# Designing a helical minibinder for an S-protein homolog from Linum

The target is an S-protein homolog from Linum, or possibly one domain of it: MRKQQLFLAALTMIIILHARRATSSGRMVDVKNELSHKILIAHCGSKDDDLEGHVVLVGSSLRWGFGAVRDTLYWCNMAVEDRRLSFTAYDGNDRHISRHDVSWAVRDDGAHLLNRDGSEEQSYRREWSNNNG

The starting binder is a minibinder of 83 residues: MSEEELEEELEKLVEEFQETFEEWKEVEKEVNKIEKKMADEDEEDKEENQKEKDKLMKELKKLFDKLIKLYDKIEKVEEELEQ

Structure prediction before any mutation:
Amino acid sequence: MRKQQLFLAALTMIIILHARRATSSGRMVDVKNELSHKILIAHCGSKDDDLEGHVVLVGSSLRWGFGAVRDTLYWCNMAVEDRRLSFTAYDGNDRHISRHDVSWAVRDDGAHLLNRDGSEEQSYRREWSNNNG
Amino acid sequence: MSEEELEEELEKLVEEFQETFEEWKEVEKEVNKIEKKMADEDEEDKEENQKEKDKLMKELKKLFDKLIKLYDKIEKVEEELEQ
């Protein structure tokens, strides 16, 4: 039955899943919804490239590719209910977040930068800003 | 409901979801504007703009809650179509 595929396509039509680009400056960033919540609103962009807000279903990703230079920087703003989280998703001057493939997992406790082997870079964890005791 | 009726309901719900999300994005733009304005203000101006921001944040939450309710309805219609 193709109706579920059409529904998912309609809700996620802005999620870009690309084959690898040929240029050496090609980069991909993946921001995955690993929340216990059904939807995440993700809004990422750079100085010159506003991706706009996207609804990201749990288990799905906002994923985009770009040609990078040293000063390339992408920010991300996440929203769930009345909570907000902001982080730098890509920074050409930071070797941990300027790889060819940069992967973030957005979880109930915050955003987590994942290495290629699935382990986490603990120092890059970003917490939800409205987590006040 | 017939399969055709469920499919029409699903299309209607998806359209309403998309419209609600567009509303959410417009309100978010207003929040971003007020936050940028507040970054350069003294404390007296910040208090008035914070009150406006609080109103906009309540609207964002209302719209987000509506998106969840619409998504729940969409899931139920999808379940009925599976059976």
């Amino acid at each position: 039955m193709r109706k579920q595929q059409l529904f998912l396509a309609a809700l996620t039509m802005i999620i870009i899943l690309h084959a690898r680009r040929a240029t050496s400056s090609g980069r991909m960033v993946d921001v995955k919804n690993e929340l216990s919540h059904k939807i995440l609103i993700a809004h990422c962009g750079s100085k010159d490239d506003d991706l706009e807000g996207h609804v990201v279903l749990v288990g799905s990703s906002l994923r985009w590719g770009f040609g990078a230079v040293r000063d390339t920087l992408y920010w991300c703003n996440m929203a769930v209910e009345d909570r907000r989280l902001s982080f730098t998703a890509y920074d050409g001057n930071d070797r941990h977040i300027s790889r060819h493939d940069v992967s973030w997992a957005v979880r109930d406790d915050g955003a987590h930068l994942l290495n290629r082997d699935g382990s986490e870079e603990q120092s890059y964890r970003r917490e939800w800003s409205n987590n006040n005791g | 409901m017939s399969e055709e009726e469920l499919e029409e309901e699903l299309e209607k719900l998806v359209e309403e979801f998309q419209e609600t999300f567009e509303e959410w994005k417009e309100v978010e733009k207003e929040v971003n504007k007020i936050e940028k304005k507040m970054a350069d203000e003294d404390e007296e101006d910040k208090e008035e703009n914070q009150k406006e921001k609080d109103k906009l944040m309540k609207e964002l939450k209302k719209l987000f809650d509506k998106l969840i309710k619409l998504y729940d309805k969409i899931e139920k219609v999808e379940e009925e179509l599976e059976q």

The site on the target includes the strand residues Ile39, Ile41, His54, Val55, Leu57, Ala79, Val80 and Arg84, with Lys38, Glu81, Asp82 and others in nearby loops. The binder presents two helices to this mix of hydrophobic and charged side chains.

All structures here are computed, and every verdict on binding is a prediction from the modeled interface, not a measurement. Each variant is made from, and compared with, the best design so far, which we call the template.

## The hydrophobic strands and their charged rim

We begin with F17M and K53D together. The binder's Phe17, in helix 1, packs against target Leu11 and Val55, while its Lys53, in helix 2, lies near the like charge of target Arg84. The binder bearing both changes is predicted to stick far worse than the template. It cannot be placed on the target with confidence, so we have no new contacts to read. Losing the rigid ring may matter, but the two changes cannot be separated.

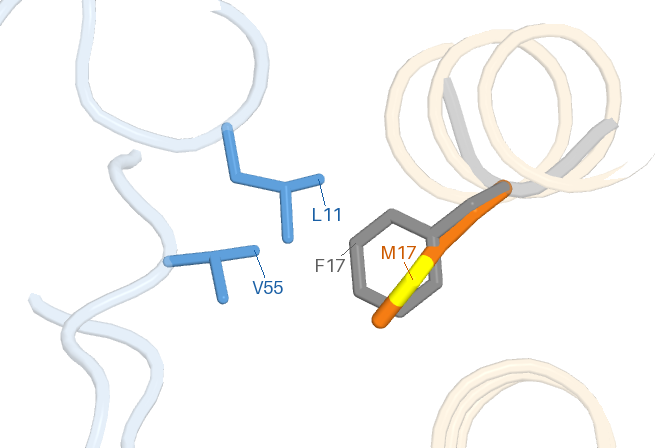
F17M near target Leu11 and Val55, with the variant laid onto the earlier pose, the old side chain gray, the new one orange and target residues blue. Each close-up shows one of several predicted models, with close polar atoms joined by dashes; only those that persist from model to model count as bonds in the text.

E75A alters a helix 2 glutamate that forms a salt bridge with target Lys38. As a result, predicted affinity is neither gained nor lost to any real degree, and the template stays. Ala75 has no lasting contact with the target. The bridge seems dispensable here, perhaps because binder Asp72 also pairs with Lys38.

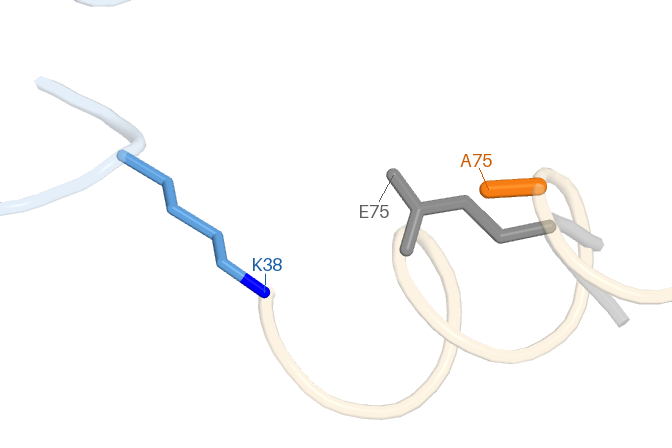
E75A beside target Lys38.

F64Y adds a hydroxyl to a helix 2 ring that rests on target Ile39, Ile41, Val80 and Glu81. With F64Y applied, predicted binding is enhanced, and this variant becomes the template. Tyr64 still packs against Ile39, Val80 and Glu81, though no longer Ile41, and it hydrogen-bonds to the backbone of Ile39. That bond probably explains the gain: a backbone group is a firmly positioned partner, and tyrosine reaches it while keeping an aromatic ring.

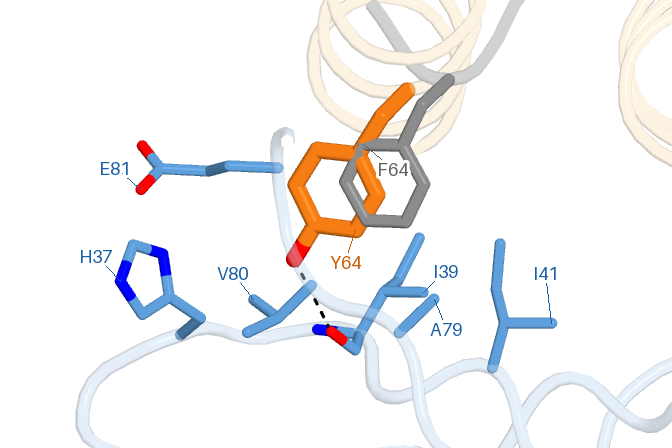
F64Y among target His37, Ile39, Ile41, Ala79, Val80 and Glu81.

K61R and E78N both lie in helix 2, where Lys61 lies against target Glu81 and Asp82, and Glu78 against target Gln4. If we introduce the pair, what we expect is steady binding, so neither is kept. Arg61 adds salt bridges to both acidic residues, and Asn78 only grazes target Gln4 and Phe7. Exposed salt bridges often yield little, since water already serves the charges well, although the two changes could also offset each other.

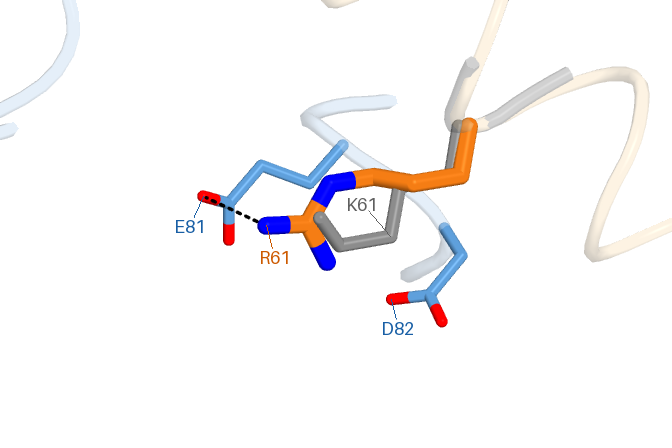
K61R with target Glu81 and Asp82.

## The target's N-terminal segment and the Lys38 edge

The binder's Leu10, in helix 1, just brushes target Gln4. Enlarging it with L10F leaves modeled binding about as it is, and the template stands. Phe10 does pack against target Phe7, but this contact outside the main site apparently adds little.

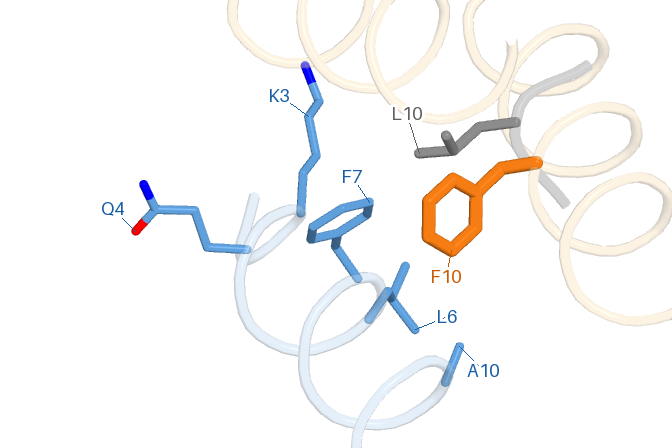
L10F near target Lys3, Gln4, Leu6, Phe7 and Ala10.

The next variant combines E11D and Y71F. Binder Glu11 packs against target Lys3 and forms a salt bridge with it, while Tyr71 in helix 2 lies on target Lys38 and Leu57. This binder is predicted to stick about as well as the template and is not adopted. The shorter Asp11 loses its hold on the target, whereas Phe71 keeps the packing of the tyrosine. Neither the Lys3 bridge nor the hydroxyl at position 71 appears essential.

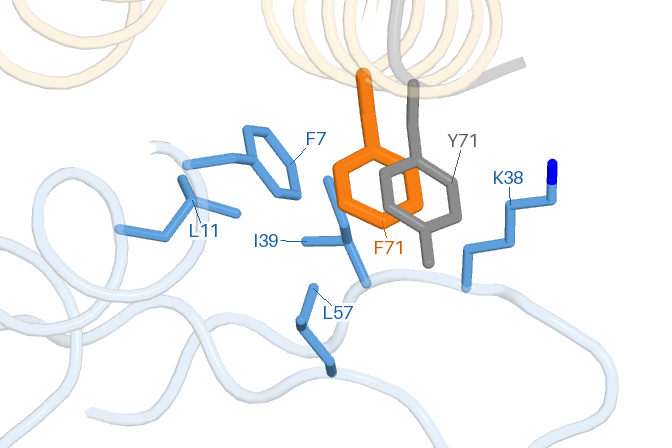
Y71F among target Phe7, Leu11, Lys38, Ile39 and Leu57.

E75Q replaces the binder glutamate paired with target Lys38 by a neutral amide of similar size. As a result, a great deal of predicted affinity is lost, and the change is dropped. Gln75 finds no stable partner and the binder shifts. Tyr64 gains target Ile41, but Phe17 leaves target Ile39, which it touches in the template, and Tyr71 leaves Lys38. Lost charge alone is an incomplete explanation, because alanine was tolerated, albeit before Tyr64 was present.

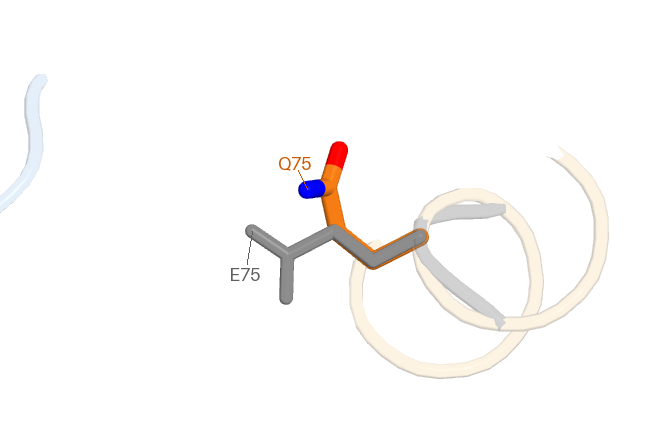
E75Q, with the old binder laid onto the new pose and no target residue close enough to draw.

L67I and Y71F sit a turn apart in helix 2. Leu67 makes only glancing contact with target Ile39 and Ile41, and Tyr71 rests on target Lys38 and Leu57. With both applied, predicted binding is greatly reduced, and the template is retained. Ile67 packs against Ile41, Phe71 trades Lys38 for target Val55, and both Phe17 and Tyr64 lose their packing on Ile39. Since Y71F was tolerated earlier, suspicion falls on the beta-branched isoleucine, or on the combination, for reseating the helix.

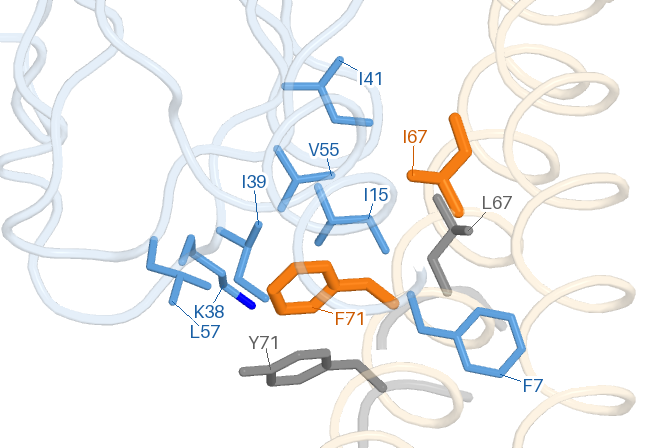
Y71F and L67I with target Phe7, Ile15, Lys38, Ile39, Ile41, Val55 and Leu57.

E75S puts a small polar residue in place of the binder glutamate that bridges to target Lys38. If we introduce it, what the model shows is much looser binding, so Glu75 stays. Ser75 makes no persistent contact, and binder Tyr71 and Asp72 also let go of Lys38, although there are new contacts with target Ile39 and His43. Glu75 may help hold this edge in the Tyr64 template, but the contacts do not explain why the earlier design could spare it.

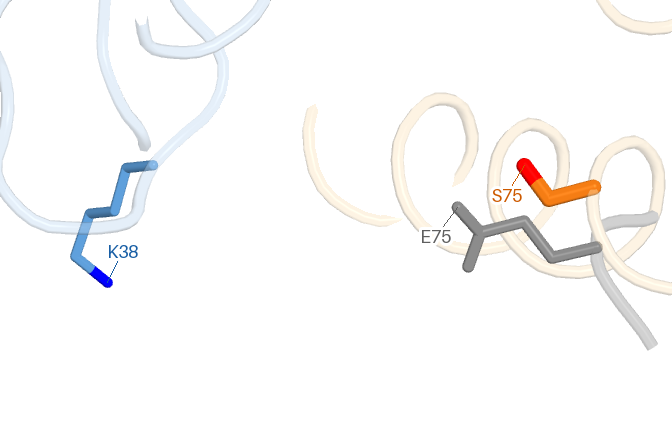
E75S beside target Lys38.

V14Y and I68Y add a large ring to each helix. Binder Val14 packs against target Phe7, and Ile68 against target Ile39. These bulky changes sharply weaken predicted binding and are discarded. Tyr14 touches target Ala10, and Tyr68 hydrogen-bonds to the backbone of target His37 instead of packing on Ile39. Binder Phe17 also loses Ile39, while Tyr71 moves onto it and, like Asp72, loses Lys38. Either ring could be disturbing the fit, and a new backbone hydrogen bond evidently does not guarantee a gain.

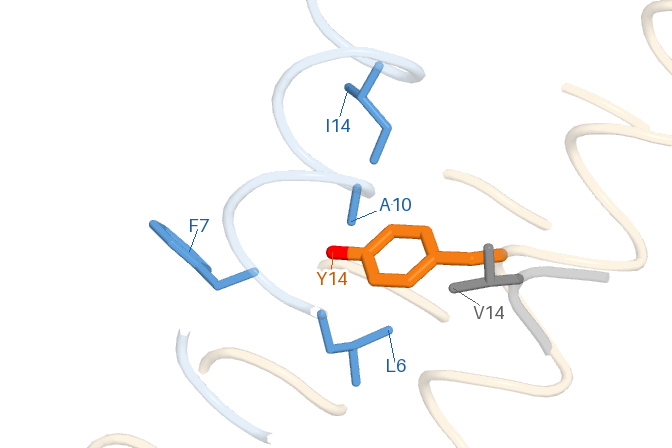
V14Y near target Leu6, Phe7, Ala10 and Ile14.

E7A trims a glutamate near the start of helix 1 that, in the current template, scarcely reaches target Lys3. The binder bearing E7A is expected to stick about as well as the template, which remains in place. Ala7 has no regular contact, and a salt bridge appears between binder Glu3 and target Arg2. Charge pairs at this end seem interchangeable.

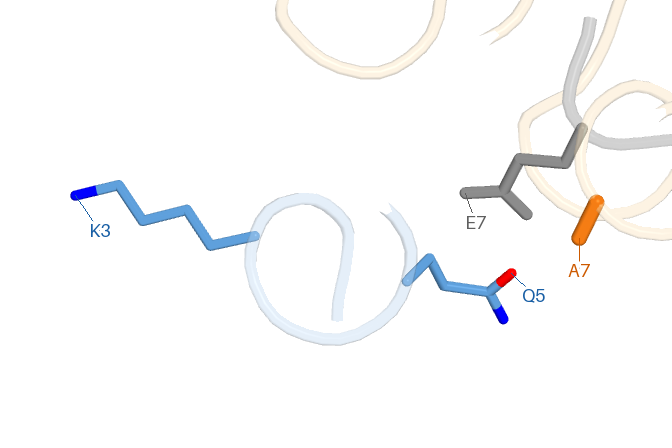
E7A near target Lys3 and Gln5.

## Around Arg84 and Ala79

D54H replaces a helix 2 aspartate that hydrogen-bonds to Asn131, near the target's C-terminus. As a result, modeled affinity is essentially neither gained nor lost, and we keep the template. His54 of the binder has no settled contact, while distant Glu7 picks up a salt bridge with target Lys3. A bond to a probably mobile tail may be worth little.

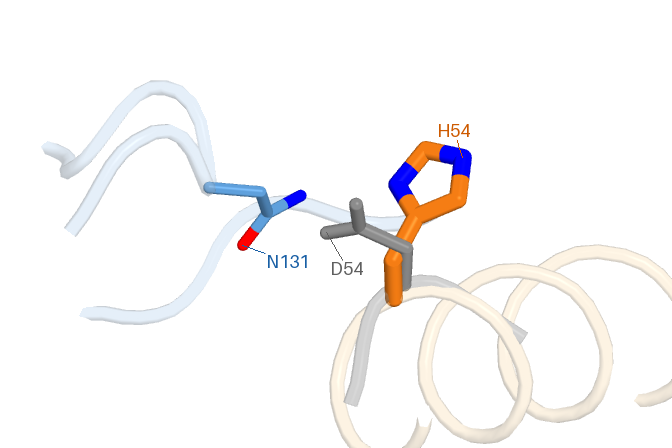
D54H beside target Asn131.

E28N and E82A come together. Binder Glu28, in helix 1, only skims target Arg84, and Glu82, at the end of helix 2, is similarly marginal against target Gln4. With the pair applied, predicted binding is enhanced, and both changes enter the template. Asn28 hydrogen-bonds to Arg84, binder Val31 now packs against that arginine, and Ala82 has no stable contact. The shorter amide may let Arg84 settle against helix 1, though no variant separates its effect from that of E82A.

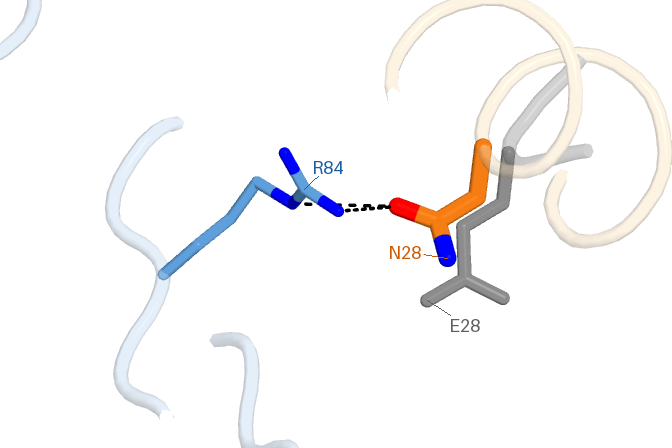
E28N with target Arg84.

W24Y shrinks a helix 1 ring system that covers target Ile41 and Ala79. If we introduce it, what we expect is looser binding, so the tryptophan is kept. Tyr24 reaches Ile41 but not Ala79, and binder Val31 and Lys61 lose their packing on target Arg84 and Glu81, respectively. Alanine's small side chain leaves room that the broad indole probably fills better.

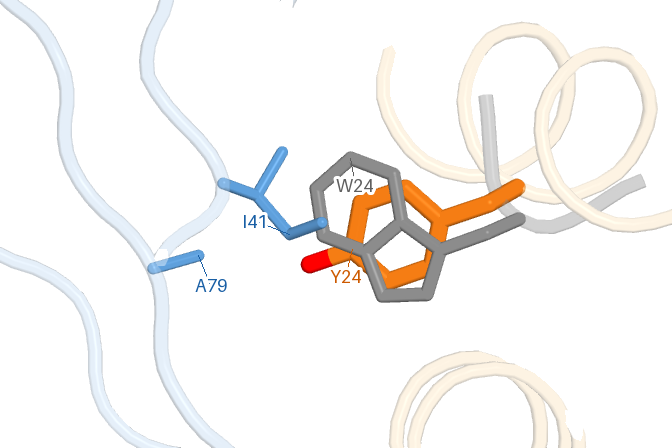
W24Y over target Ile41 and Ala79.

Now W24Y is paired with K53H. Binder Trp24 again starts on target Ile41 and Ala79, while Lys53 lightly touches target Asn131 and Gly133. This double change greatly weakens predicted binding and is set aside. The losses around Tyr24 recur, and His53 has no dependable contact. The larger drop suggests an added cost from K53H, which so faint an original contact does not readily explain.

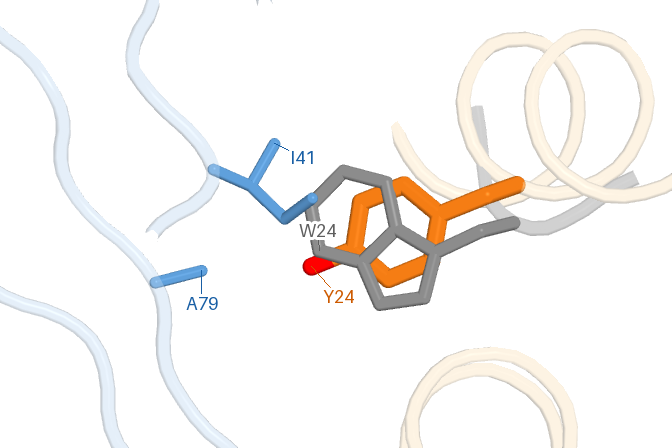
W24Y, in the variant that also carries K53H, over target Ile41 and Ala79.

## The C-terminal part of helix 2

V77T adds polarity at a binder position with no sustained target contact. The binder bearing it is predicted to stick about as well as the template, and it is not carried forward. Thr77 likewise stays clear of the target, as we might expect of a similarly shaped residue outside the interface.

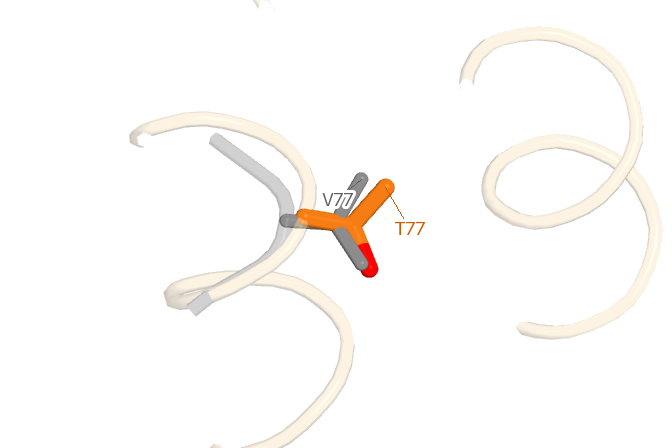
V77T, with no target residue close enough to draw.

Y71N removes the binder ring that lies on target Lys38 and Leu57. As a result, much of the predicted affinity is lost, and Tyr71 is retained. Asn71 holds no contact, the binder moves, Phe17 comes off target Ile39, and Asp72 loses its bridge to Lys38. Phenylalanine could keep this packing in one pairing, so the position probably needs a large nonpolar surface against the leucine and the lysine's hydrocarbon stem.

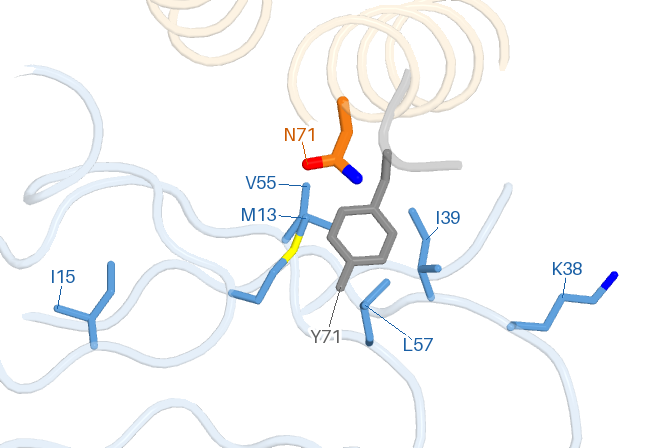
Y71N among target Met13, Ile15, Lys38, Ile39, Val55 and Leu57.

The binder's Glu78 has no consistent target contact in the present template. The neutralizing change E78Q leaves predicted binding much as it is, and the template holds. Gln78 grazes target Leu8 and Leu11, and binder Glu11 comes to rest on target Phe7, contacts that seem too peripheral to matter.

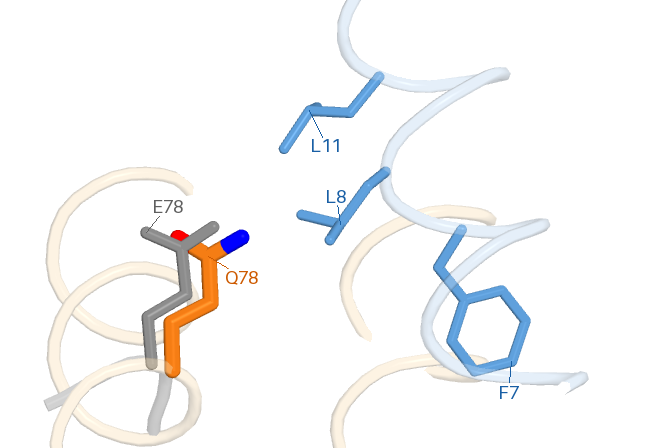
E78Q near target Phe7, Leu8 and Leu11.

## The resulting interface

The best design overall carries F64Y, E28N and E82A: MSEEELEEELEKLVEEFQETFEEWKEVNKEVNKIEKKMADEDEEDKEENQKEKDKLMKELKKLYDKLIKLYDKIEKVEEELAQ

It is predicted to bind far better than the starting design, and its interface is modeled with confidence.

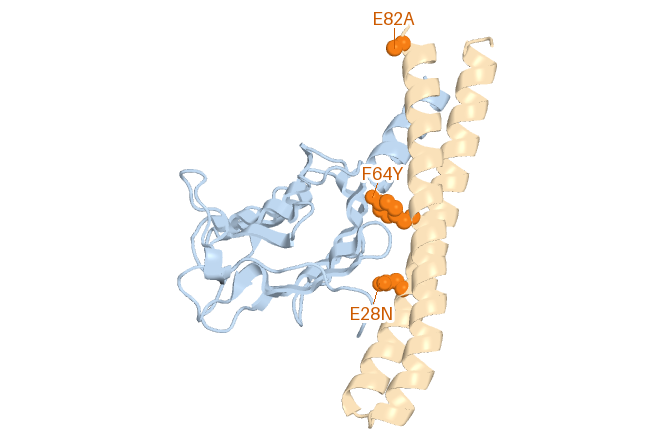
The whole final complex, with the target pale blue, the binder pale orange and side chains that differ from the start as orange spheres.

The predictions favor a hydrophobic center on the target's strands. Binder Phe17 and Ile68 cover target Ile39, and Phe21 covers Ile41 and Val55, though none of the three was changed alone. Position 24 prefers tryptophan, which spans target Ile41 and Ala79. Position 64 prefers tyrosine, which packs and also bonds to the Ile39 backbone, and position 71 appears to need an aromatic ring against target Lys38 and Leu57.

At the rim, the favored design meets target Arg84 with hydrogen bonds from Asn28 and Asn32, a salt bridge from Glu35, and packing from Val31 and Met57. Binder Lys61 lies against target Glu81 and Asp82, while the acidic Asp72 and Glu75 pair with target Lys38.

The predictions argue against a smaller ring at binder position 24, a small polar residue at 71, and glutamine or serine at 75 alongside Tyr64. They also urge caution with Lys53, with L67I and with added bulk at 14 and 68, each tested only in combination. Extra contacts with the target's terminal segments offer little expected benefit, so the priority is to preserve the fit around target Ile39 and Lys38.